Target, nucleoside 2-deoxyribosyltransferase from Candidatus Paceibacterota: MKIFFSTSPRAKQDYSQEIERIYSYLDKNGLQLTDEIIRNVTEDEFYSWNDAQRKKYYVNTMHAIKKADICIFEATYPSLGVGHLINQALINGKPVITMYTNGKKPFMLDSADIDKITLVEYDKTNLETVLSSALEYAKEDSDVRFDFLISAAIGRYLNWISRVKKIPRSVFLRGMIEERMKADAEYGEV

Starting nanobody, numbered sequentially along the chain: QVQLQESGGGLVQAGGSLRLSCAASGRTSSIRAMGWFRQAPGTEREFVAAINVRTGPTYYADSVKGRFTISIDKAKNTVYLQMNSLKPEDTAVYYCAALVIRRGAQGEFYWGQGTQVTVSS

Here is the predicted structure of the unmutated complex.
């Protein structure tokens, strides 16, 4: 199982131990990281990058998100960059785990109401318990494979809308079905 | 939605043992982890032990490792804390906690009322 993990490089000033504990947990449990860029860069190095380096980082990060089965974010430090990556993970149909501590709940994520976001608070003593529980939940809610035949006309439409919206055909189809699920009151009684 | 009922606290001499119980009721199917925290007067609440109720991994604070054992009876939705070799420093109110994760919602901690453990020297 492949994991994308990220956080703000600015979080390293106050939360470096928590960040390293997350990386260590993933390593010890045989979870393959899709990248380790944030682990290996200092805050000063990251924010001194030129435009070419920033573009390379962004391209590589998008690729790493696309490869992942689950995306994890430590979001205690407020960051527009982390917020953007969370949104990109959701656009790519990835389950998202968002972790925070010290009551520093990510402000805008509460209102997102996206079924693929698991928002959990941890503390310095229970991080691994919270992380393992969130991962178990995300695995149980992971996608199942489903195949069926489609007409050539449907196939051409899916290719067209995928190009127009710049999203995978499967993401478009899942989105349509998920909207129908939300509208079907008898199915999704909560 | 989830109610936690603790029992088993009391007074014990140093070196003795106690077993705490925490029974969960209500909408228990969404519980992912259960565990114990403790708080002594004038201190912050601290983690003691936890168990992932579906897969079984356990976690312990360094201060209790080797002396305390957490376990679960899944049929009864009950978590136990076996506390051996008790020390006066273990004196605290012990709280049961449950972590609930549901689709589309923030993870929630539910707490019991607490049970007093007092270890006399």
């Amino acid at each position: 199982m492949k994991i994308f993990f990220s956080t703000s490089p600015r979080a390293k000033q106050d939360y470096s131990q928590e960040i390293e504990r997350i990386y260590s947990y993933l390593d010890k449990n045989g979870l393959q990281l899709t990248d380790e860029i944030i682990r290996n860069v200092t805050e000063d190095e990251f924010y001194s990058w030129n435009d070419a380096q920033r573009k390379k980082y962004y391209v590589n990060t998008m690729h790493a998100i696309k490869k992942a089965d689950i995306c994890i974010f430590e979001a205690t430090y407020p960051s527009l960059g982390v917020g953007h990556l969370i949104n990109q993970a959701l656009i790519n149909g990835k389950p998202v785990i968002t972790m925070y501590t010290n009551g520093k709940k990510p402000f805008m994520l509460d209102s997102a109401d996206i079924d693929k976001i698991t928002l959990v608070e941890y503390d310095k003593t229970n991080l691994e318990t919270v992380l393992s529980s969130a991962l178990e939940y995300a695995k149980e809610d992971s996608d199942v494979r489903f195949d069926f035949l489609i007409s050539a006309a449907i196939g051409r439409y899916l290719n067209w809308i995928s190009r127009v919206k710049k999203i995978p055909r499967s993401v478009f189809l899942r989105g349509m079905i998920e909207e129908r699920m939300k509208a079907d009151a008898e199915y999704g009684e909560v | 939605q989830v109610q936690l009922q603790e029992s088993g606290g009391g007074l014990v001499q140093a070196g003795g043992s106690l077993r705490l119980s925490c029974a969960a009721s209500g909408r228990t199917s969404s519980i992912r982890a259960m565990g114990w925290f403790r708080q002594a007067p004038g201190t912050e609440r601290e983690f003691v032990a936890a168990i992932n109720v579906r897969t079984g991994p356990t976690y312990y604070a360094d201060s209790v490792k080797g002396r305390f054992t957490i376990s679960i009876d899944k049929a009864k939705n009950t978590v136990y804390l076996q506390m051996n070799s008790l020390k006066p420093e273990d004196t605290a109110v012990y709280y049961c906690a449950a972590l609930v994760i549901r689709r589309g919602a923030q993870g929630e901690f539910y707490w019991g009322q607490g049970t007093q453990v007092t270890v006399s020297s």

All structures and outcomes here were predicted by computation, and none was confirmed by experiment.

The first round made the replacement R103S in the binder's CDR3, where the arginine had formed a salt bridge with target D115 and a backbone hydrogen bond to target Y137. Predicted binding fell far behind that of the starting design. No reliable pose emerged, perhaps because serine had neither the reach nor the positive charge to suit this acidic patch.

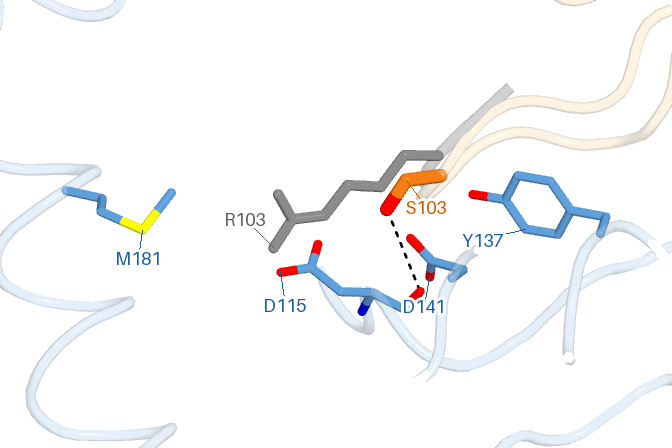
R103S near target D115, Y137, D141 and M181, with the old side chain gray, the new one orange and target residues blue. In every panel, a dashed line is a polar contact in that particular model; the description keeps to bonds found in a majority of the models.

Round two tried F109N, replacing a CDR3 phenylalanine that rested on target V130. The variant was predicted to bind much worse, and its placement was uncertain. A small polar amide was probably a poor cover for the hydrophobic valine.

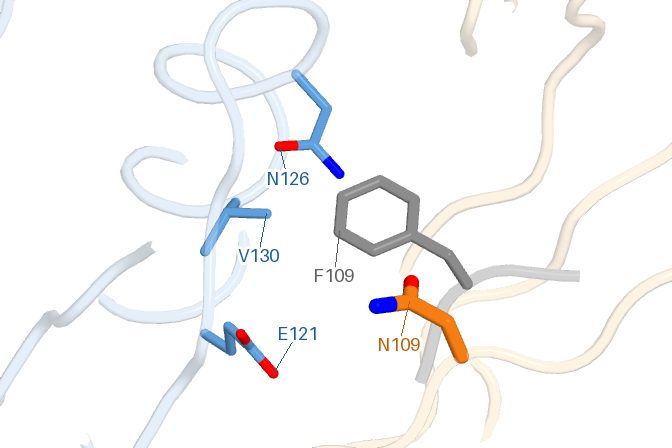
F109N with target E121, N126 and V130.

Next came G107I in CDR3, where the glycine had hydrogen-bonded, backbone to backbone, with L119 on a target strand. With this replacement, expected binding was sharply reduced. The complex could not be modelled with confidence, but a bulky, branched side chain may have kept the backbones from meeting.

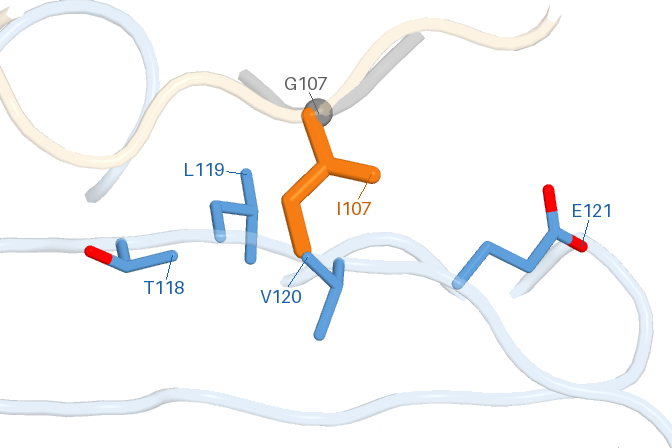
G107I laid onto the earlier pose, with target T118, L119, V120 and E121.

In round four, I101T altered a CDR3 isoleucine nestled among target T118, S133, A134 and Y137. In predicted binding, this made the nanobody far inferior to the starting design. It found no dependable pose. Threonine is branched like isoleucine but shorter and more polar, so it likely filled this niche between strand and helix poorly.

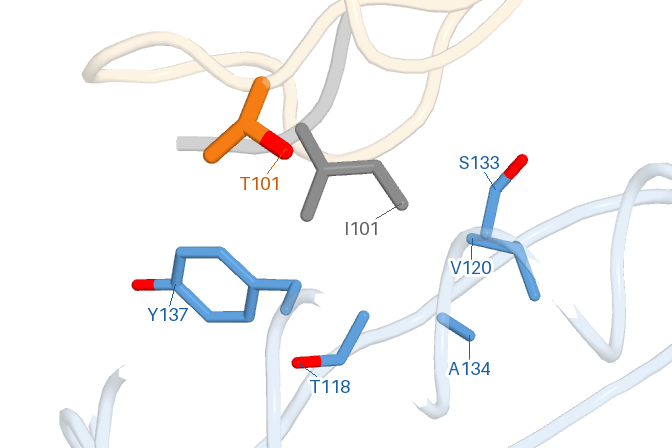
I101T laid onto the earlier pose, with target T118, V120, S133, A134 and Y137.

Round five brought R32Y to CDR1, where the arginine had leaned on target Y137 and formed a salt bridge with target E140. The binder was now predicted to bind more readily, and it became the current lead. The tyrosine lay along the target helix, against S133, E136, Y137 and E140, and hydrogen-bonded to E140. Nearby, binder R54 gained packing on target E136, while binder T55 lost its hydrogen bond to that residue. The broader coverage apparently outweighed the lost salt bridge.

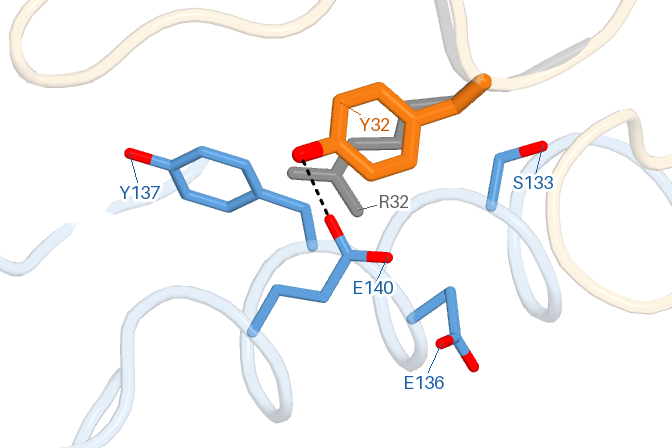
R32Y with target S133, E136, Y137 and E140, the old binder laid onto the new pose.

Round six paired R54N in CDR2 with R103N. In the current lead, R54 touched target E136 and formed a salt bridge with E140, while R103 bridged to target D115 and D141 and kept its backbone bond to Y137. Modelled binding trailed the lead by a wide margin, with no trustworthy pose. Both replacements removed a positive charge from an acidic area, and their effects could not be separated.

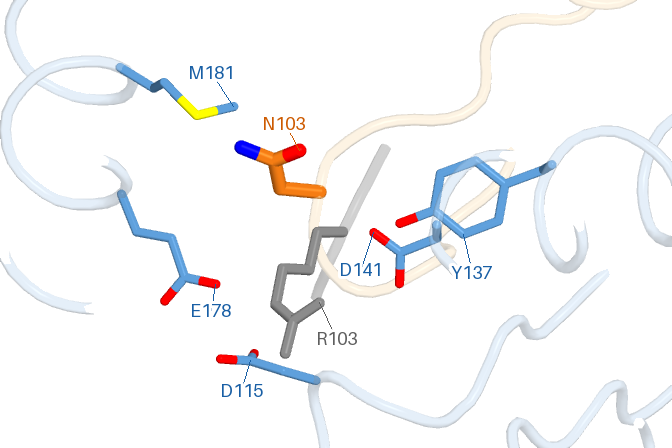
R103N laid onto the earlier pose, with target D115, Y137, D141, E178 and M181.

Round seven changed only the arginine beside target E136 and E140, through R54Q. The prediction for this variant was much worse binding, and it too lacked a settled pose. Glutamine can hydrogen-bond but cannot form a salt bridge, which suggested that these glutamates needed a positive partner.

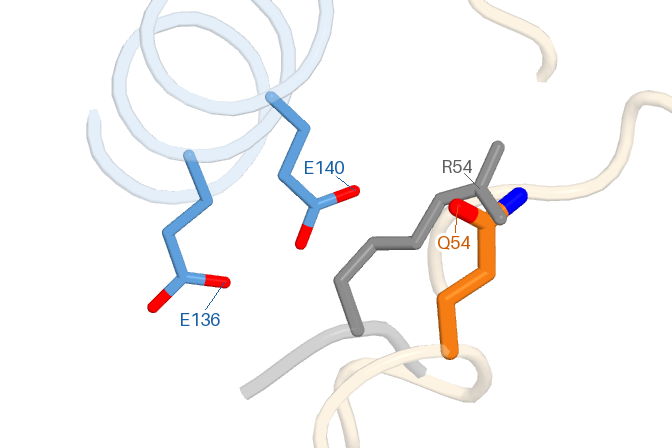
R54Q with target E136 and E140.

Round eight combined Y32L and I101T. The tyrosine had covered the target helix from S133 to E140, and the isoleucine had touched target S133 and Y137. With both applied, predicted binding dropped steeply and the pose became unreliable. I101T had already been damaging alone, so the round said little about leucine at binder position 32.

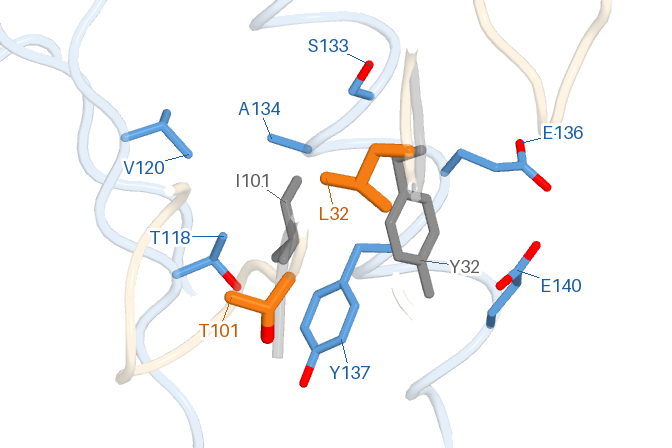
Y32L and I101T laid onto the earlier pose, with target T118, V120, S133, A134, E136, Y137 and E140.

Round nine tested R103K, again at the arginine that paired with target D115 and D141 and bonded through the backbone to Y137. The replacement left expected binding on par with the current lead, which stayed in place. Lysine kept the backbone bond but neither salt bridge. Set beside the serine result, this suggested that a long, positive side chain mattered more than any particular ion pair.

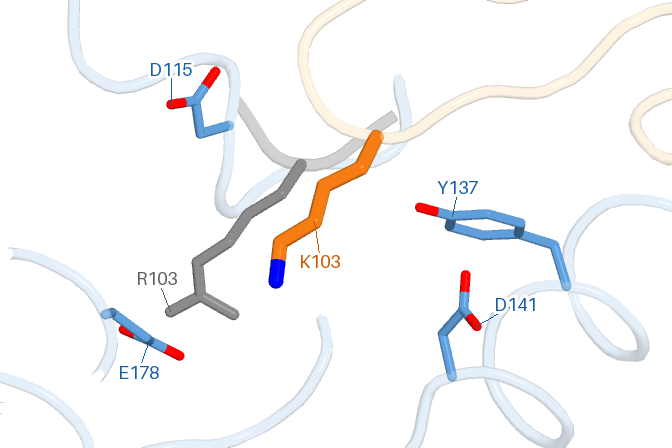
R103K with target D115, Y137, D141 and E178.

In round ten, L99I accompanied R103I. The CDR3 leucine had packed against target V130, and the arginine had faced target D115, Y137 and D141. This binder was computed to bind far less readily, and no convincing pose was found. Losing the long, charged side chain at 103 could have explained that, although branching close to the backbone at 99 may also have contributed.

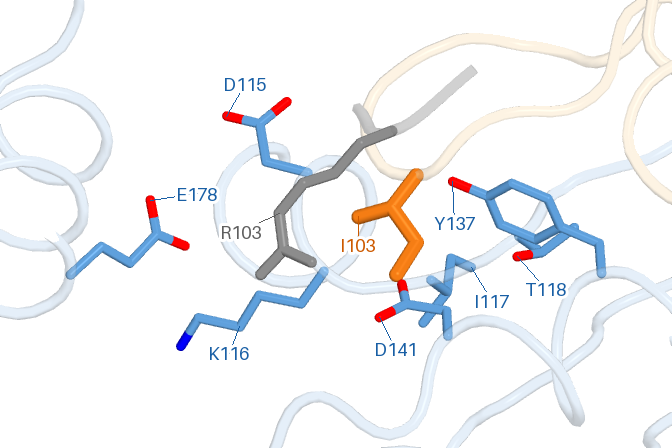
R103I with target D115, K116, I117, T118, Y137, D141 and E178.

Round eleven made Q106E and F109W, both in CDR3. The glutamine had hydrogen-bonded to target Y100 and K105 and packed on Y100 and L119, while the phenylalanine sat on target V130. Predicted binding surpassed that of the current lead, and both replacements were carried forward. The glutamate kept the Y100 and L119 contacts and formed a salt bridge with K105, whereas the tryptophan only grazed target N126 and V130. The new charge pair was a plausible reason, but neither replacement was tested alone.

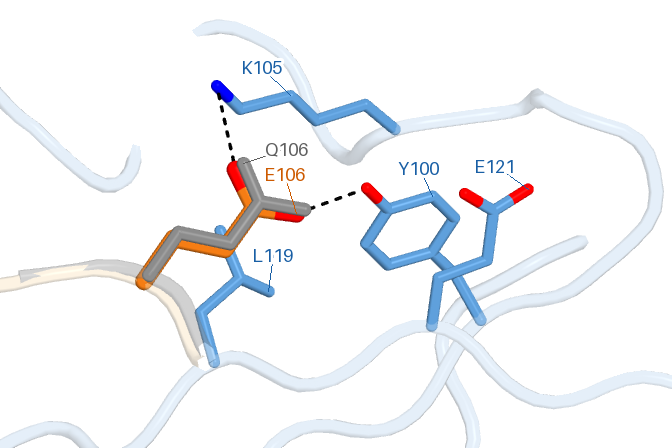
Q106E with target Y100, K105, L119 and E121.

Round twelve introduced L99H at the leucine lying against target V130. This variant was predicted to bind better and took over as the current lead. Histidine kept the V130 contact and also packed on and hydrogen-bonded to target S133, while binder Y59 gained packing on target S132. A flat ring seemed to span this partly polar stretch of helix better than leucine had.

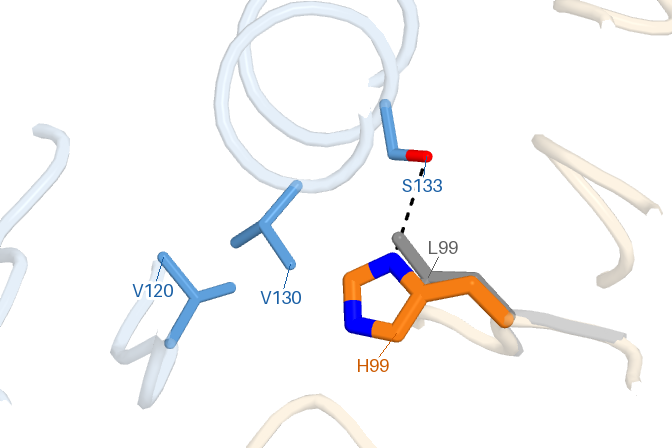
L99H with target V120, V130 and S133, the old binder laid onto the new pose.

Round thirteen tried S30I, at a CDR1 serine with no stable contact with the target. With it applied, expected binding was maintained, and the lead was unchanged. Binder R103 picked up a salt bridge to target E178, but the isoleucine found no lasting partner, probably because it lay outside the interface.

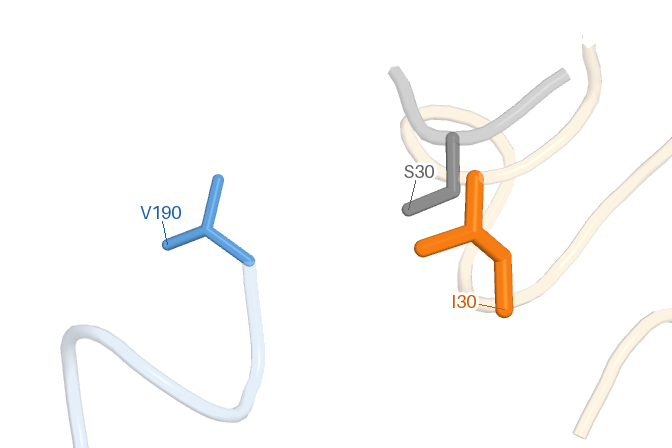
S30I with target V190.

In round fourteen, H99Y replaced the histidine that touched target V130 and hydrogen-bonded to S133. Modelled binding came out level with the current lead, so histidine stayed. Tyrosine packed on both residues without the hydrogen bond, and binder Y59 lost its packing on target Y25 and S132. Ring packing therefore looked more important at position 99 than the hydrogen bond.

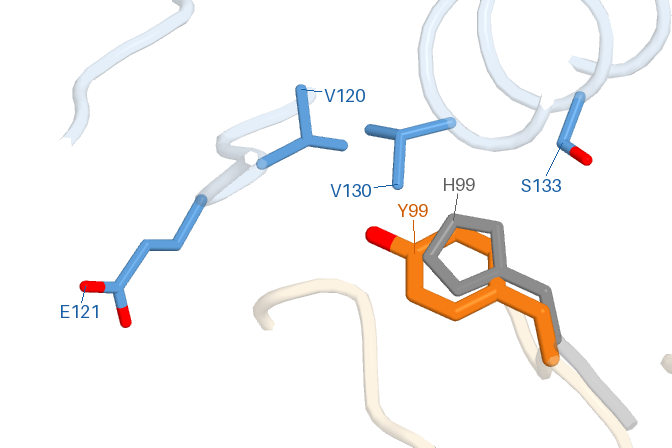
H99Y with target V120, E121, V130 and S133.

Round fifteen made G107A at the glycine paired with the backbone of target L119. The binder was predicted to bind as before, and the replacement was not kept. Alanine preserved the backbone bond and touched target V120. Elsewhere, binder S29 met target V190, and binder E106 no longer sat close to the like-charged target E121. There seemed to be room for a methyl group here, though not for isoleucine.

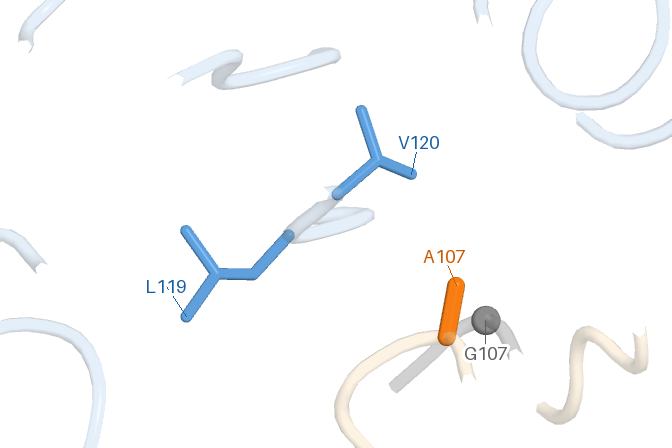
G107A with target L119 and V120.

Round sixteen joined R27E in CDR1 with Y59R in CDR2. R27 had no regular partner, whereas Y59 had packed on target Y25, E128, T129 and S132 and hydrogen-bonded to S132. Computed binding exceeded that of the current lead, and both replacements were retained. Binder E27 made no lasting contact either, but R59 formed a salt bridge with target E128. In the binder's framework, F37 now packed on target T125 and N126, and E44 paired with target K124, while CDR2 residue N52 lost its hydrogen bond to target S132. The new salt bridges and framework packing may have supplied the gain, though neither replacement could be credited separately.

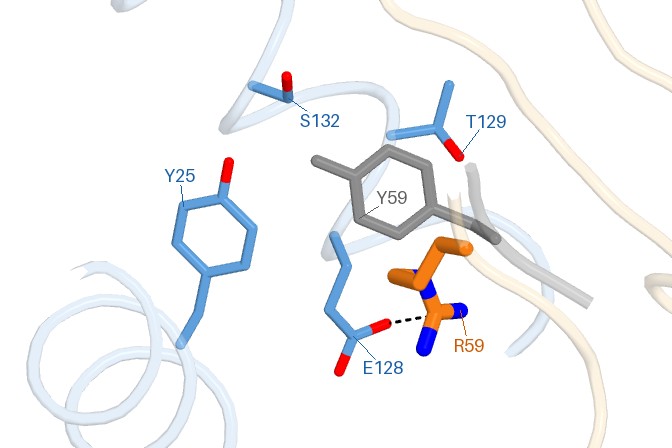
Y59R with target Y25, E128, T129 and S132.

Round seventeen combined T55Y and E106M. The CDR2 threonine had only brushed target E136. The glutamate had touched target L119, hydrogen-bonded to Y100 and formed a salt bridge with K105, despite lying near E121. This variant was predicted to bind worse and was set aside. The new tyrosine packed on target E136, and binder N52 switched its hydrogen bond from E136 to S132. Methionine packed on target Y100, K105 and L119 but made no polar bonds. Their loss could have explained the decline, as could the disturbance around E136.

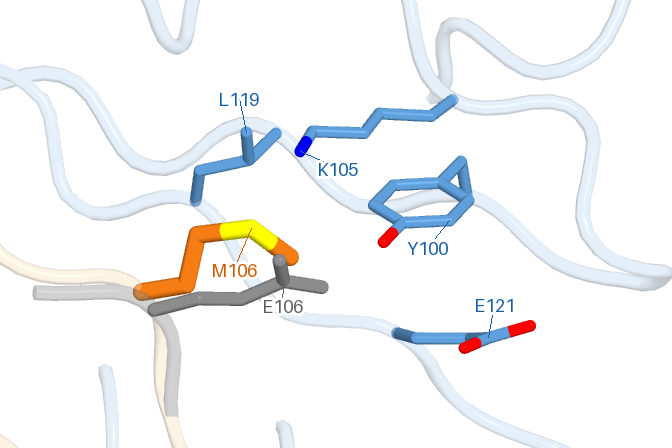
E106M with target Y100, K105, L119 and E121.

The best design overall was the lead from round sixteen, carrying R27E, R32Y, Y59R, L99H, Q106E and F109W. It had a confidently modelled interface and was predicted to bind far better than the starting nanobody.

Its sequence: QVQLQESGGGLVQAGGSLRLSCAASGETSSIYAMGWFRQAPGTEREFVAAINVRTGPTRYADSVKGRFTISIDKAKNTVYLQMNSLKPEDTAVYYCAAHVIRRGAEGEWYWGQGTQVTVSS

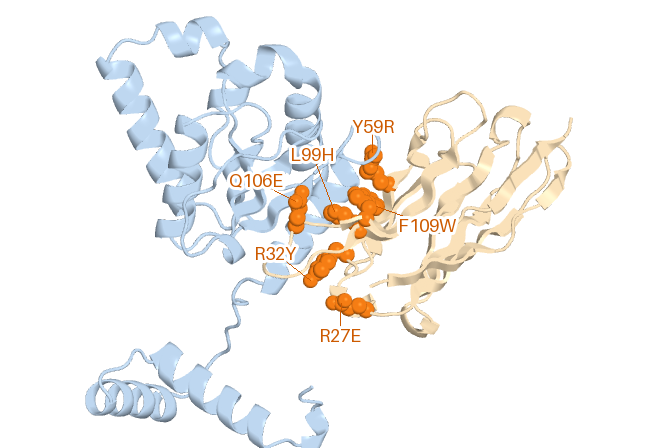
The final complex, with the target pale blue, the binder pale orange and side chains that differ from the start as orange spheres.

The predictions favored a binder that covered the target helix from E128 to D141 while holding on to the neighboring strand. They favored rings at binder position 32 (tyrosine, over target S133 to E140) and position 99 (histidine or tyrosine, over target V130 and S133). Position 109 did well with phenylalanine or tryptophan against target V130, and position 101 with hydrophobic isoleucine beside target A134 and Y137. Position 107 needed to stay small, as glycine or alanine, to pair with the backbone of target L119.

Around this core, the predictions favored complementary charges: arginine at binder position 54 for target E140, and arginine or lysine at 103 near target D115 and D141. Arginine at 59 for target E128 and glutamate at 106 for target K105 also fitted, though each was supported only by paired replacements. The choices to avoid, by these predictions, were neutral side chains in place of R54 or R103, smaller polar residues at 101 or 109, and bulk at 107.